# Reading a minibinder interface on a fasciclin domain protein

The target was a fasciclin domain-containing protein from Leeuwenhoekiella, and the sequence used may represent just one domain of it.

Target sequence: MKKIYNYLFLLILLISLGCSEDEAINVDLSQFESITERFPYADLTTNIAYDYYELLYSFDTPGNEELIVSEGSLCVNASNTDACIESFNMLETPFGFAGSCLPSYCFLYIKFQHGDNNTILNTPEQLLTFLGTIDTRSEAILWANANGYFHSLDIKEIGAIKATDDHFELLVSELVSGCLPYQSDQVHLRIDADGKITELDRAVYSYAKNSCI

Its binding site combined loops and strands, and a 69-residue minibinder was modelled against it.

Starting binder: MKHFDIFEYDEAIKKGELYVDDDGRLRFPKDFYDEEDLALFDDLEDDGNGFVTVPLEEYGEVIRENFLR

The two are predicted to dock like this:
Amino acid sequence: MKKIYNYLFLLILLISLGCSEDEAINVDLSQFESITERFPYADLTTNIAYDYYELLYSFDTPGNEELIVSEGSLCVNASNTDACIESFNMLETPFGFAGSCLPSYCFLYIKFQHGDNNTILNTPEQLLTFLGTIDTRSEAILWANANGYFHSLDIKEIGAIKATDDHFELLVSELVSGCLPYQSDQVHLRIDADGKITELDRAVYSYAKNSCI
Amino acid sequence: MKHFDIFEYDEAIKKGELYVDDDGRLRFPKDFYDEEDLALFDDLEDDGNGFVTVPLEEYGEVIRENFLR
């Protein structure tokens, strides 16, 4: 019974993998750390002068949001503190620079305040300007998400990061095709300090000829 | 509105719960969306066993107009 169980287990694993024609990425997983947080964005180091900012996650409608991280003191250098706070609280955006839910529209964005200026940062270009140098794990992972890459909390092969002296490497997922076929890929990324993303390797992760999201 | 990520789609596909049927309808678990979102589909069929189908063209239109910007 143990031998039969082991062969059946191996057969089930082979069936699960046998839908792909591409080889898996050949990387040393022991050099990577699993990404275990949904929003691992607590350590952002901007080079832009600010008084206050919030990183927010929106769930399709204004006012249905989660505060991910905030830094600084709101409106401390504003000419009119009450007007500055009111203006900041009224900031709204219908889209952001990154998202992590499909097919629903969820997005990340920044409310930013400095002096008398309140603004929304909601594009990848604005995010990169805000981050400046990609020099923390939080920044590298956020920048990957802003470029259409997703990390798993449970599967290291598509949810991991390695920091080196001068760049980051990520193992992430990308949606290649949403419908007929459904395909997502495992992607090995390099992210340089200036935000340049280089794909080092790619393999099919999931494929279903007759499916859609 | 129900919120889930791409990896929940991978699970549903592996279980055979998410596919386009022979009639060109997308079949998916009813609990992918709440009742308000399901009501956006005009031609929704419910099998009474936790699954629904919608014509694939209508599914794409509703998703694009209501969930993707």
């Amino acid at each position: 019974m143990k031998k039969i169980y082991n062969y059946l287990f191996l057969l089930i694993l082979l069936i699960s993998l046998g839908c792909s024609e591409d080889e898996a990425i050949n990387v040393d997983l022991s050099q990577f750390e699993s990404i275990t947080e949904r929003f691992p964005y607590a350590d952002l180091t901007t080079n832009i002068a600010y008084d206050y900012y919030e990183l927010l996650y929106s769930f399709d409608t204004p006012g249905n949001e989660e505060l991910i991280v905030s830094e600084g003191s709101l409106c401390v250098n504003a000419s009119n503190t009450d007007a500055c706070i009111e203006s900041f609280n009224m900031l709204e955006t219908p889209f952001g620079f990154a998202g992590s839910c499909l097919p629903s529209y969820c997005f990340l964005y920044i409310k930013f305040q400095h002096g008398d200026n309140n603004t929304i940062l909601n594009t990848p270009e604005q995010l990169l300007t805000f981050l400046g140098t990609i020099d923390t794990r939080s920044e590298a992972i956020l920048w990957a998400n802003a470029n259409g890459y997703f990390h798993s909390l449970d599967i290291k092969e598509i949810g991991a990061i390695k920091a080196t002296d001068d760049h980051f490497e990520l193992l992430v997922s990308e949606l290649v095709s949403g419908c007929l076929p459904y395909q997502s890929d495992q992607v090995h990324l390099r992210i340089d300090a200036d935000g340049k993303i280089t794909e080092l390797d790619r393999a099919v992760y999931s494929y279903a000829k007759n499916s859609c999201i | 509105m129900k919120h889930f990520d791409i990896f929940e789609y991978d699970e549903a596909i592996k279980k055979g719960e998410l596919y386009v049927d022979d009639d060109g309808r997308l079949r998916f678990p009813k609990d992918f969306y709440d009742e308000e979102d399901l009501a956006l589909f005009d031609d929704l069929e419910d099998d009474g066993n936790g699954f629904v189908t919608v014509p694939l063209e209508e599914y794409g239109e509703v998703i694009r107009e209501n969930f993707l910007r």

The binder's N-terminal loop and third helix lay along target residues C101 to C106. Its first helix reached across to target F150, L175 and Y182, while its first strand met the segment around target N210.

Every structure and binding effect described here was computed, not measured. Each mutant was compared with the baseline, meaning the best design up to that point.

## The binder's N-terminal loop and first helix

Introducing F4H into the binder was predicted to improve binding greatly. Binder F4, in the N-terminal loop, had rested against target P103 and shared a backbone hydrogen bond with target L102. The smaller, more polar histidine kept the bond but gave up the proline contact. Elsewhere, binder L56 picked up target L180, and binder V20 traded one hydrogen bond to target N210 for packing. These shifts did not clearly explain so large a gain. F4H entered the baseline.

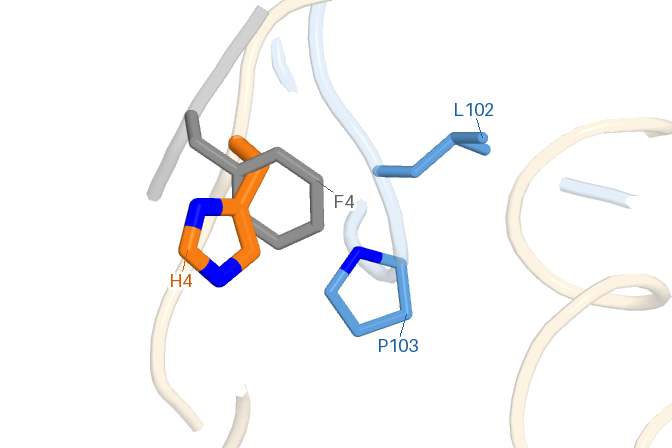
Binder F4H beside target L102 and P103, with the old side chain gray, the new one orange and target residues blue. These views use one predicted model apiece and draw its polar contacts as dashes; the text goes by what most predictions agree on, which may be fewer bonds.

The I6F substitution reduced predicted affinity. Binder I6, in the first helix, had nestled against target L175 and I213. Phenylalanine kept L175 but exchanged I213 for Y182 and S184, while binder L56 and R69 lost contacts with target L180 and Y105. The ring was suitably hydrophobic, but probably fitted less well than the compact, branched isoleucine.

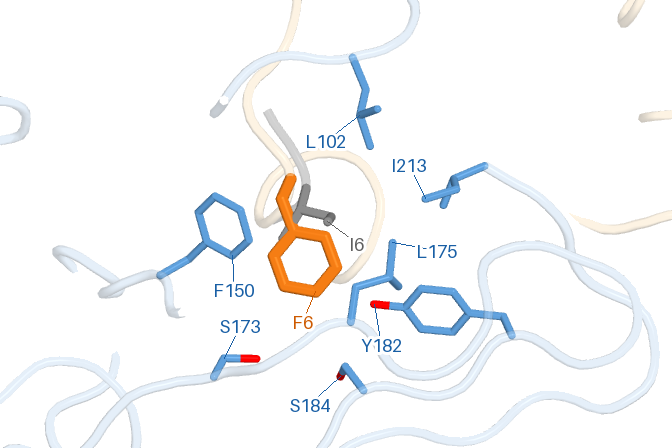
Binder I6F among target L102, L175, Y182, S184 and I213.

The binder was next altered by H4Q, and its modelled grip loosened. Glutamine preserved the backbone bond to target L102, although neighbouring binder H3 lost contact with target S104. A polar side chain alone was apparently not enough to stand in for histidine.

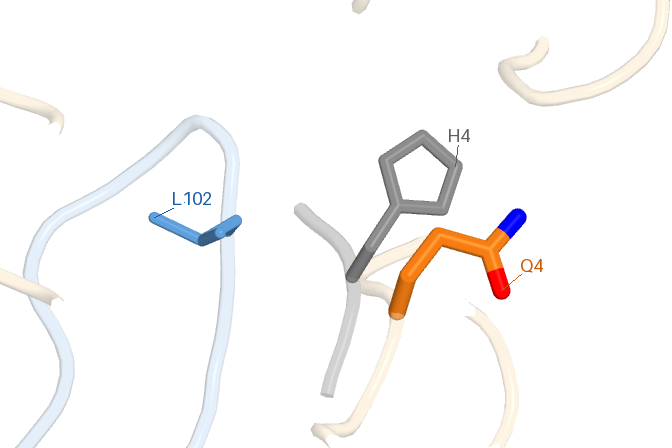
Binder H4Q next to target L102.

With I6H+Y19Q, the binder was expected to bind far less avidly. No reliable pose emerged, so the new contacts were unknown. Binder Y19, in the first strand, had only grazed target N210 and S211, whereas I6 had occupied a hydrophobic patch. Placing polar histidine against target L175 and I213 was a plausible cost, but neither substitution was tested alone.

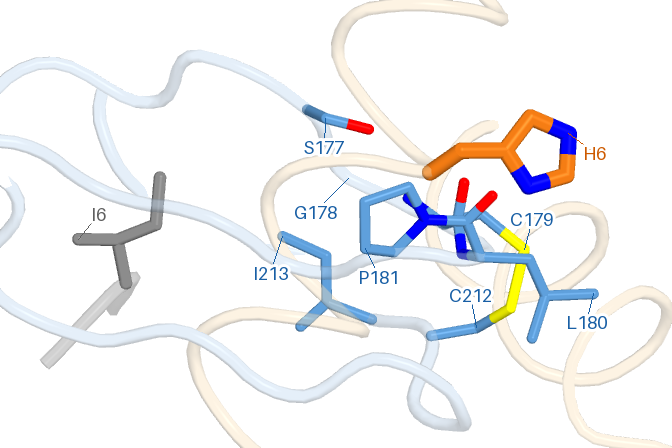
Binder I6H, with the mutant laid onto the earlier design's pose, near target C179, L180, C212 and I213.

Our model estimated that I13E sharply diminished binding. Binder I13, further along the first helix, had lain against target Y182 and S211, and the mutant could not be placed with confidence. Glutamate presumably replaced useful nonpolar packing with a charge that was costly to shield from water.

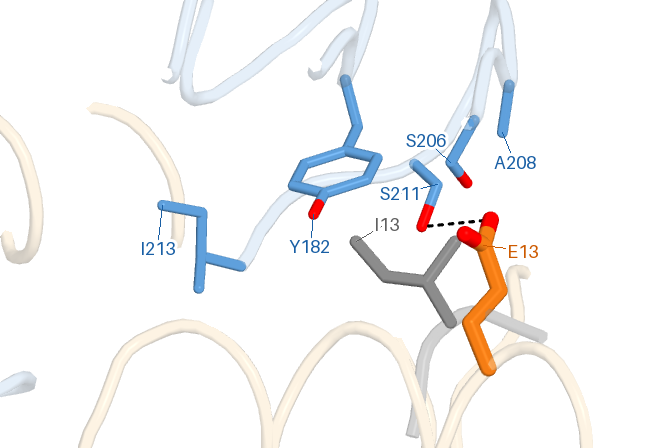
Binder I13E near target Y182, A208, S211 and I213.

Scoring H4Y suggested poorer binding. Tyrosine made the same backbone bond to target L102 as histidine, so the contacts offered no explanation. Phenylalanine, glutamine and tyrosine had now all fallen short here, hinting that histidine's particular combination of size, shape and polarity mattered.

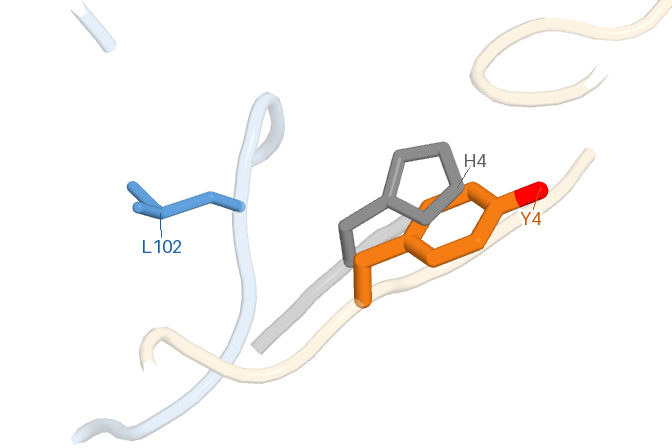
Binder H4Y next to target L102.

When H4F+F7R was introduced, predicted binding weakened greatly and the pose became uncertain. H4F undid the earlier gain. F7R removed a first-helix ring that had sat among target F150, H151, S152, I158 and S173, putting a flexible, charged chain in its place. Either substitution could have contributed.

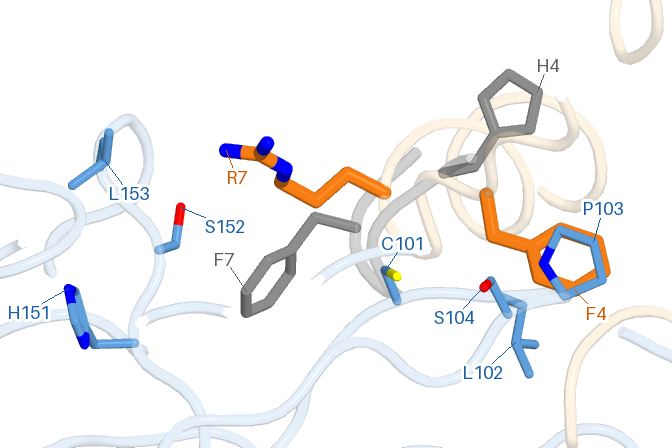
Binder H4F and F7R, with the mutant laid onto the earlier design's pose, near target L102, P103, H151 and S152.

The I6P+Y33F pair greatly reduced predicted affinity, leaving no trustworthy pose. Proline lacks a backbone NH and may have distorted the first helix where I6 met target L175 and I213. Y33F merely removed a hydroxyl from a binder loop residue touching target P103. Chemistry made proline the likelier cause, though the pair could not establish that.

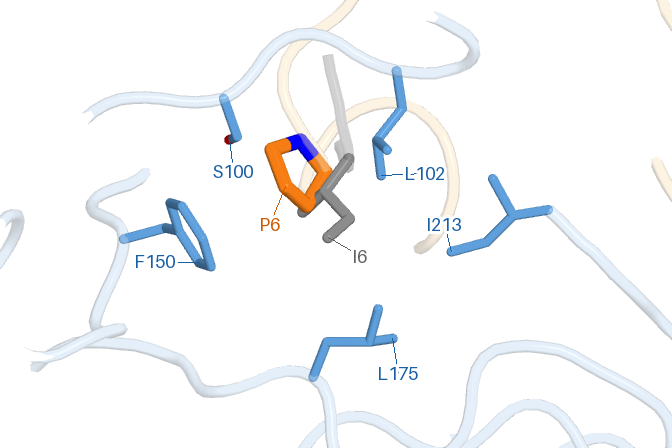
Binder I6P near target L102, F150, L175 and I213.

## The binder's strand and the surfaces around target F150 and L102

The binder was altered by V20H, which greatly loosened its computed grip. Binder V20, in the first strand, had packed against target L180 and N210 and formed a backbone hydrogen bond with N210. The mutant had no dependable pose. Valine favors strands and suits a leucine neighbour, so bulkier, polar histidine may have disturbed both packing and backbone pairing.

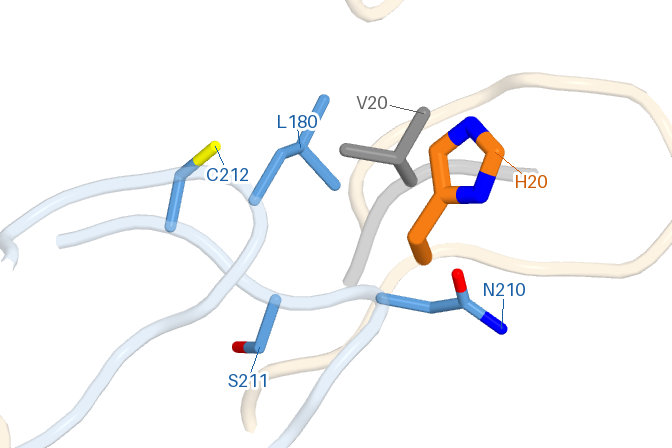
Binder V20H beside target L180, N210, S211 and C212.

With F7R+N66H, the binder was predicted to bind far less avidly. Binder R7 touched target H151 and S152 and hydrogen-bonded to the H151 backbone. However, it lost F150, I158 and S173 and brought its positive charge close to target R38. In the binder's third helix, N66 had touched target P103 and hydrogen-bonded to its backbone, whereas H66 only brushed target D60. Lost packing, charge repulsion and the missing P103 bond could all have played a part.

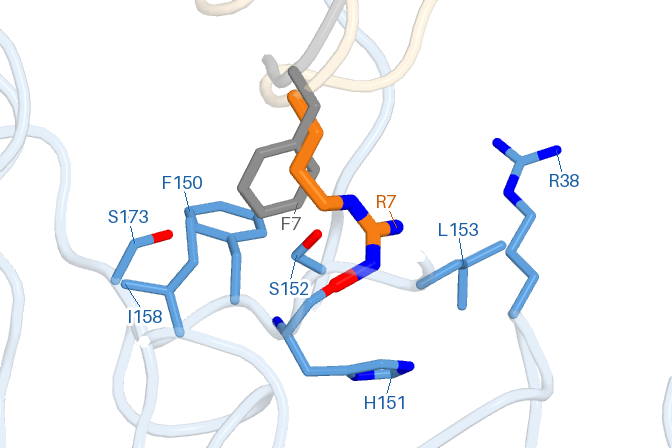
Binder F7R among target R38, F150, H151, S152 and I158.

Our model estimated that F7L diminished binding severely, with no convincing pose. This mutant isolated position 7 and kept it hydrophobic. The surface around target F150, H151 and I158 therefore seemed to need more than nonpolar character, probably the reach and flat face of an aromatic ring.

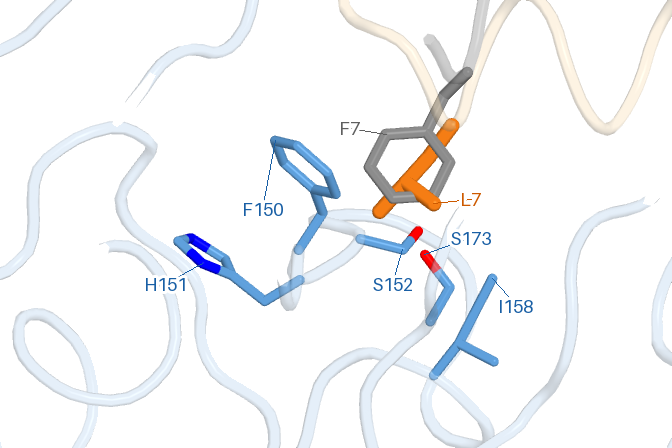
Binder F7L among target F150, H151, S152, I158 and S173.

Scoring V20R+Y59A suggested much poorer binding, and the pose was unresolved. Arginine put a long, charged chain where valine had met target L180. Alanine removed the third-helix ring that had covered target I213. The result agreed with V20H in favoring valine, but the two losses could not be separated.

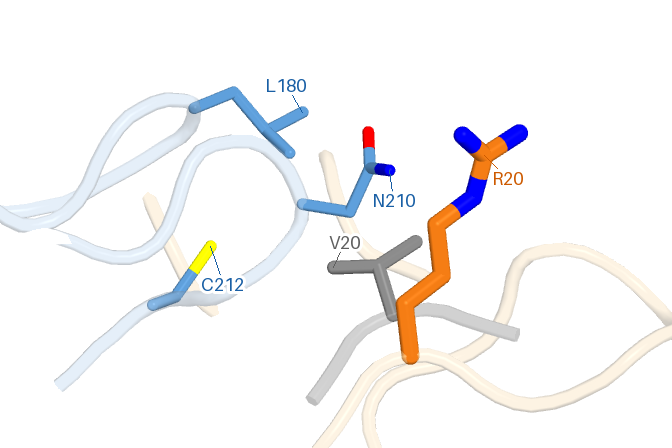
Binder V20R near target L180, N210 and C212.

Introducing H4E was predicted to weaken binding greatly. Histidine had held a backbone bond to target L102, but the glutamate mutant yielded no credible pose to compare. Since the similarly sized glutamine had cost less, negative charge appeared especially unwelcome here.

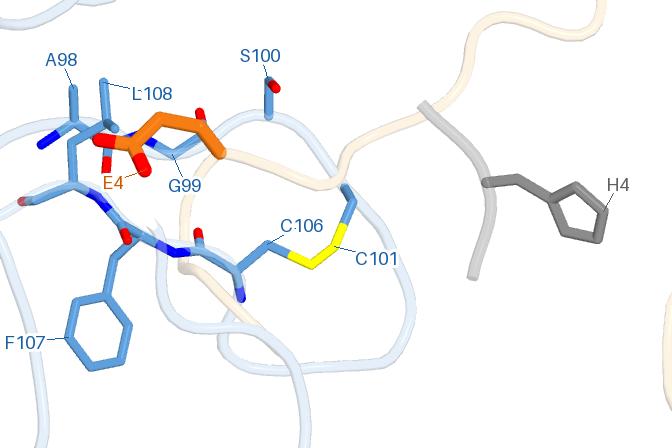
Binder H4E, with the mutant laid onto the earlier design's pose, near target S100, C101, C106 and F107.

## Around target Y182 and D60

The D10E+Y33F pair greatly enhanced predicted affinity. Binder D10, in the first helix, had hydrogen-bonded to target Y182 and S206 and packed against Y182. Glutamate, one methylene longer, bonded to Y182 and S184 and lay against Y182, Y205 and S206. Binder F33 retained tyrosine's contact with target P103.

Elsewhere, binder I6 gained target L102, and binder F67 and L68 made new contacts with target S104, while binder H3 and L56 lost some. Glutamate's longer reach and greater helix preference offered a reasonable explanation, but neither substitution was isolated. Both joined the baseline.

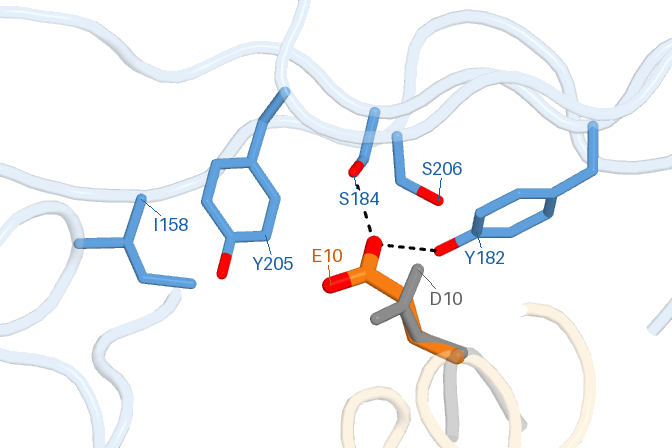
Binder D10E among target Y182, S184, Y205 and S206.

The binder was altered by M1H, and its modelled grip stayed about the same. The N-terminal methionine had scarcely reached target S104. Histidine packed against target D60 and hydrogen-bonded to it, and binder H3 also gained a bond to D60. Meanwhile, binder F67 lost its backbone bonds to target S104 and Y105, and binder R69 lost packing on D60. Gains and losses may have cancelled, and M1H was not kept.

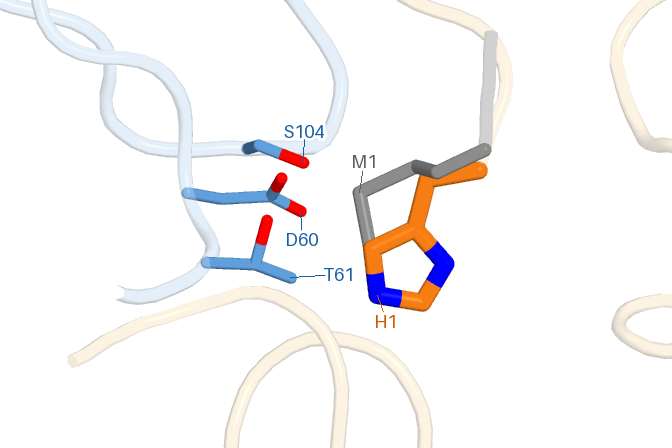
Binder M1H near target D60, T61 and S104.

## The interface as a whole

The best design carried F4H+D10E+Y33F. It had a confidently modelled interface and was predicted to bind far better than the starting binder.

Final binder: MKHHDIFEYEEAIKKGELYVDDDGRLRFPKDFFDEEDLALFDDLEDDGNGFVTVPLEEYGEVIRENFLR

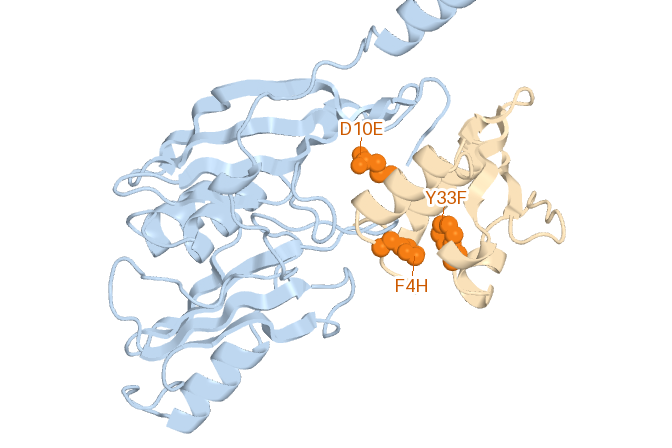
The final complex, with the target pale blue, the binder pale orange and side chains that differ from the start shown as orange spheres.

The predictions favored a first helix with well-fitted hydrophobic side chains: compact I6 against target L102, L175 and I213, aromatic F7 by target F150 and I158, and I13 against target Y182. They also favored V20 beside target L180, with its backbone paired to target N210, and histidine at binder position 4, although the reason remained unclear. E10, reaching the hydroxyls of target Y182 and S184, was favored together with F33 on target P103.

The predictions argued against negative charge at binder positions 4 and 13, a larger ring at 6, leucine at 7 and bulky polar residues at 20. Paired substitutions also cautioned against histidine or proline at 6 and arginine at 7, near target R38. Extra hydrogen bonds to target D60 brought no predicted benefit when they came with the loss of backbone bonds nearby.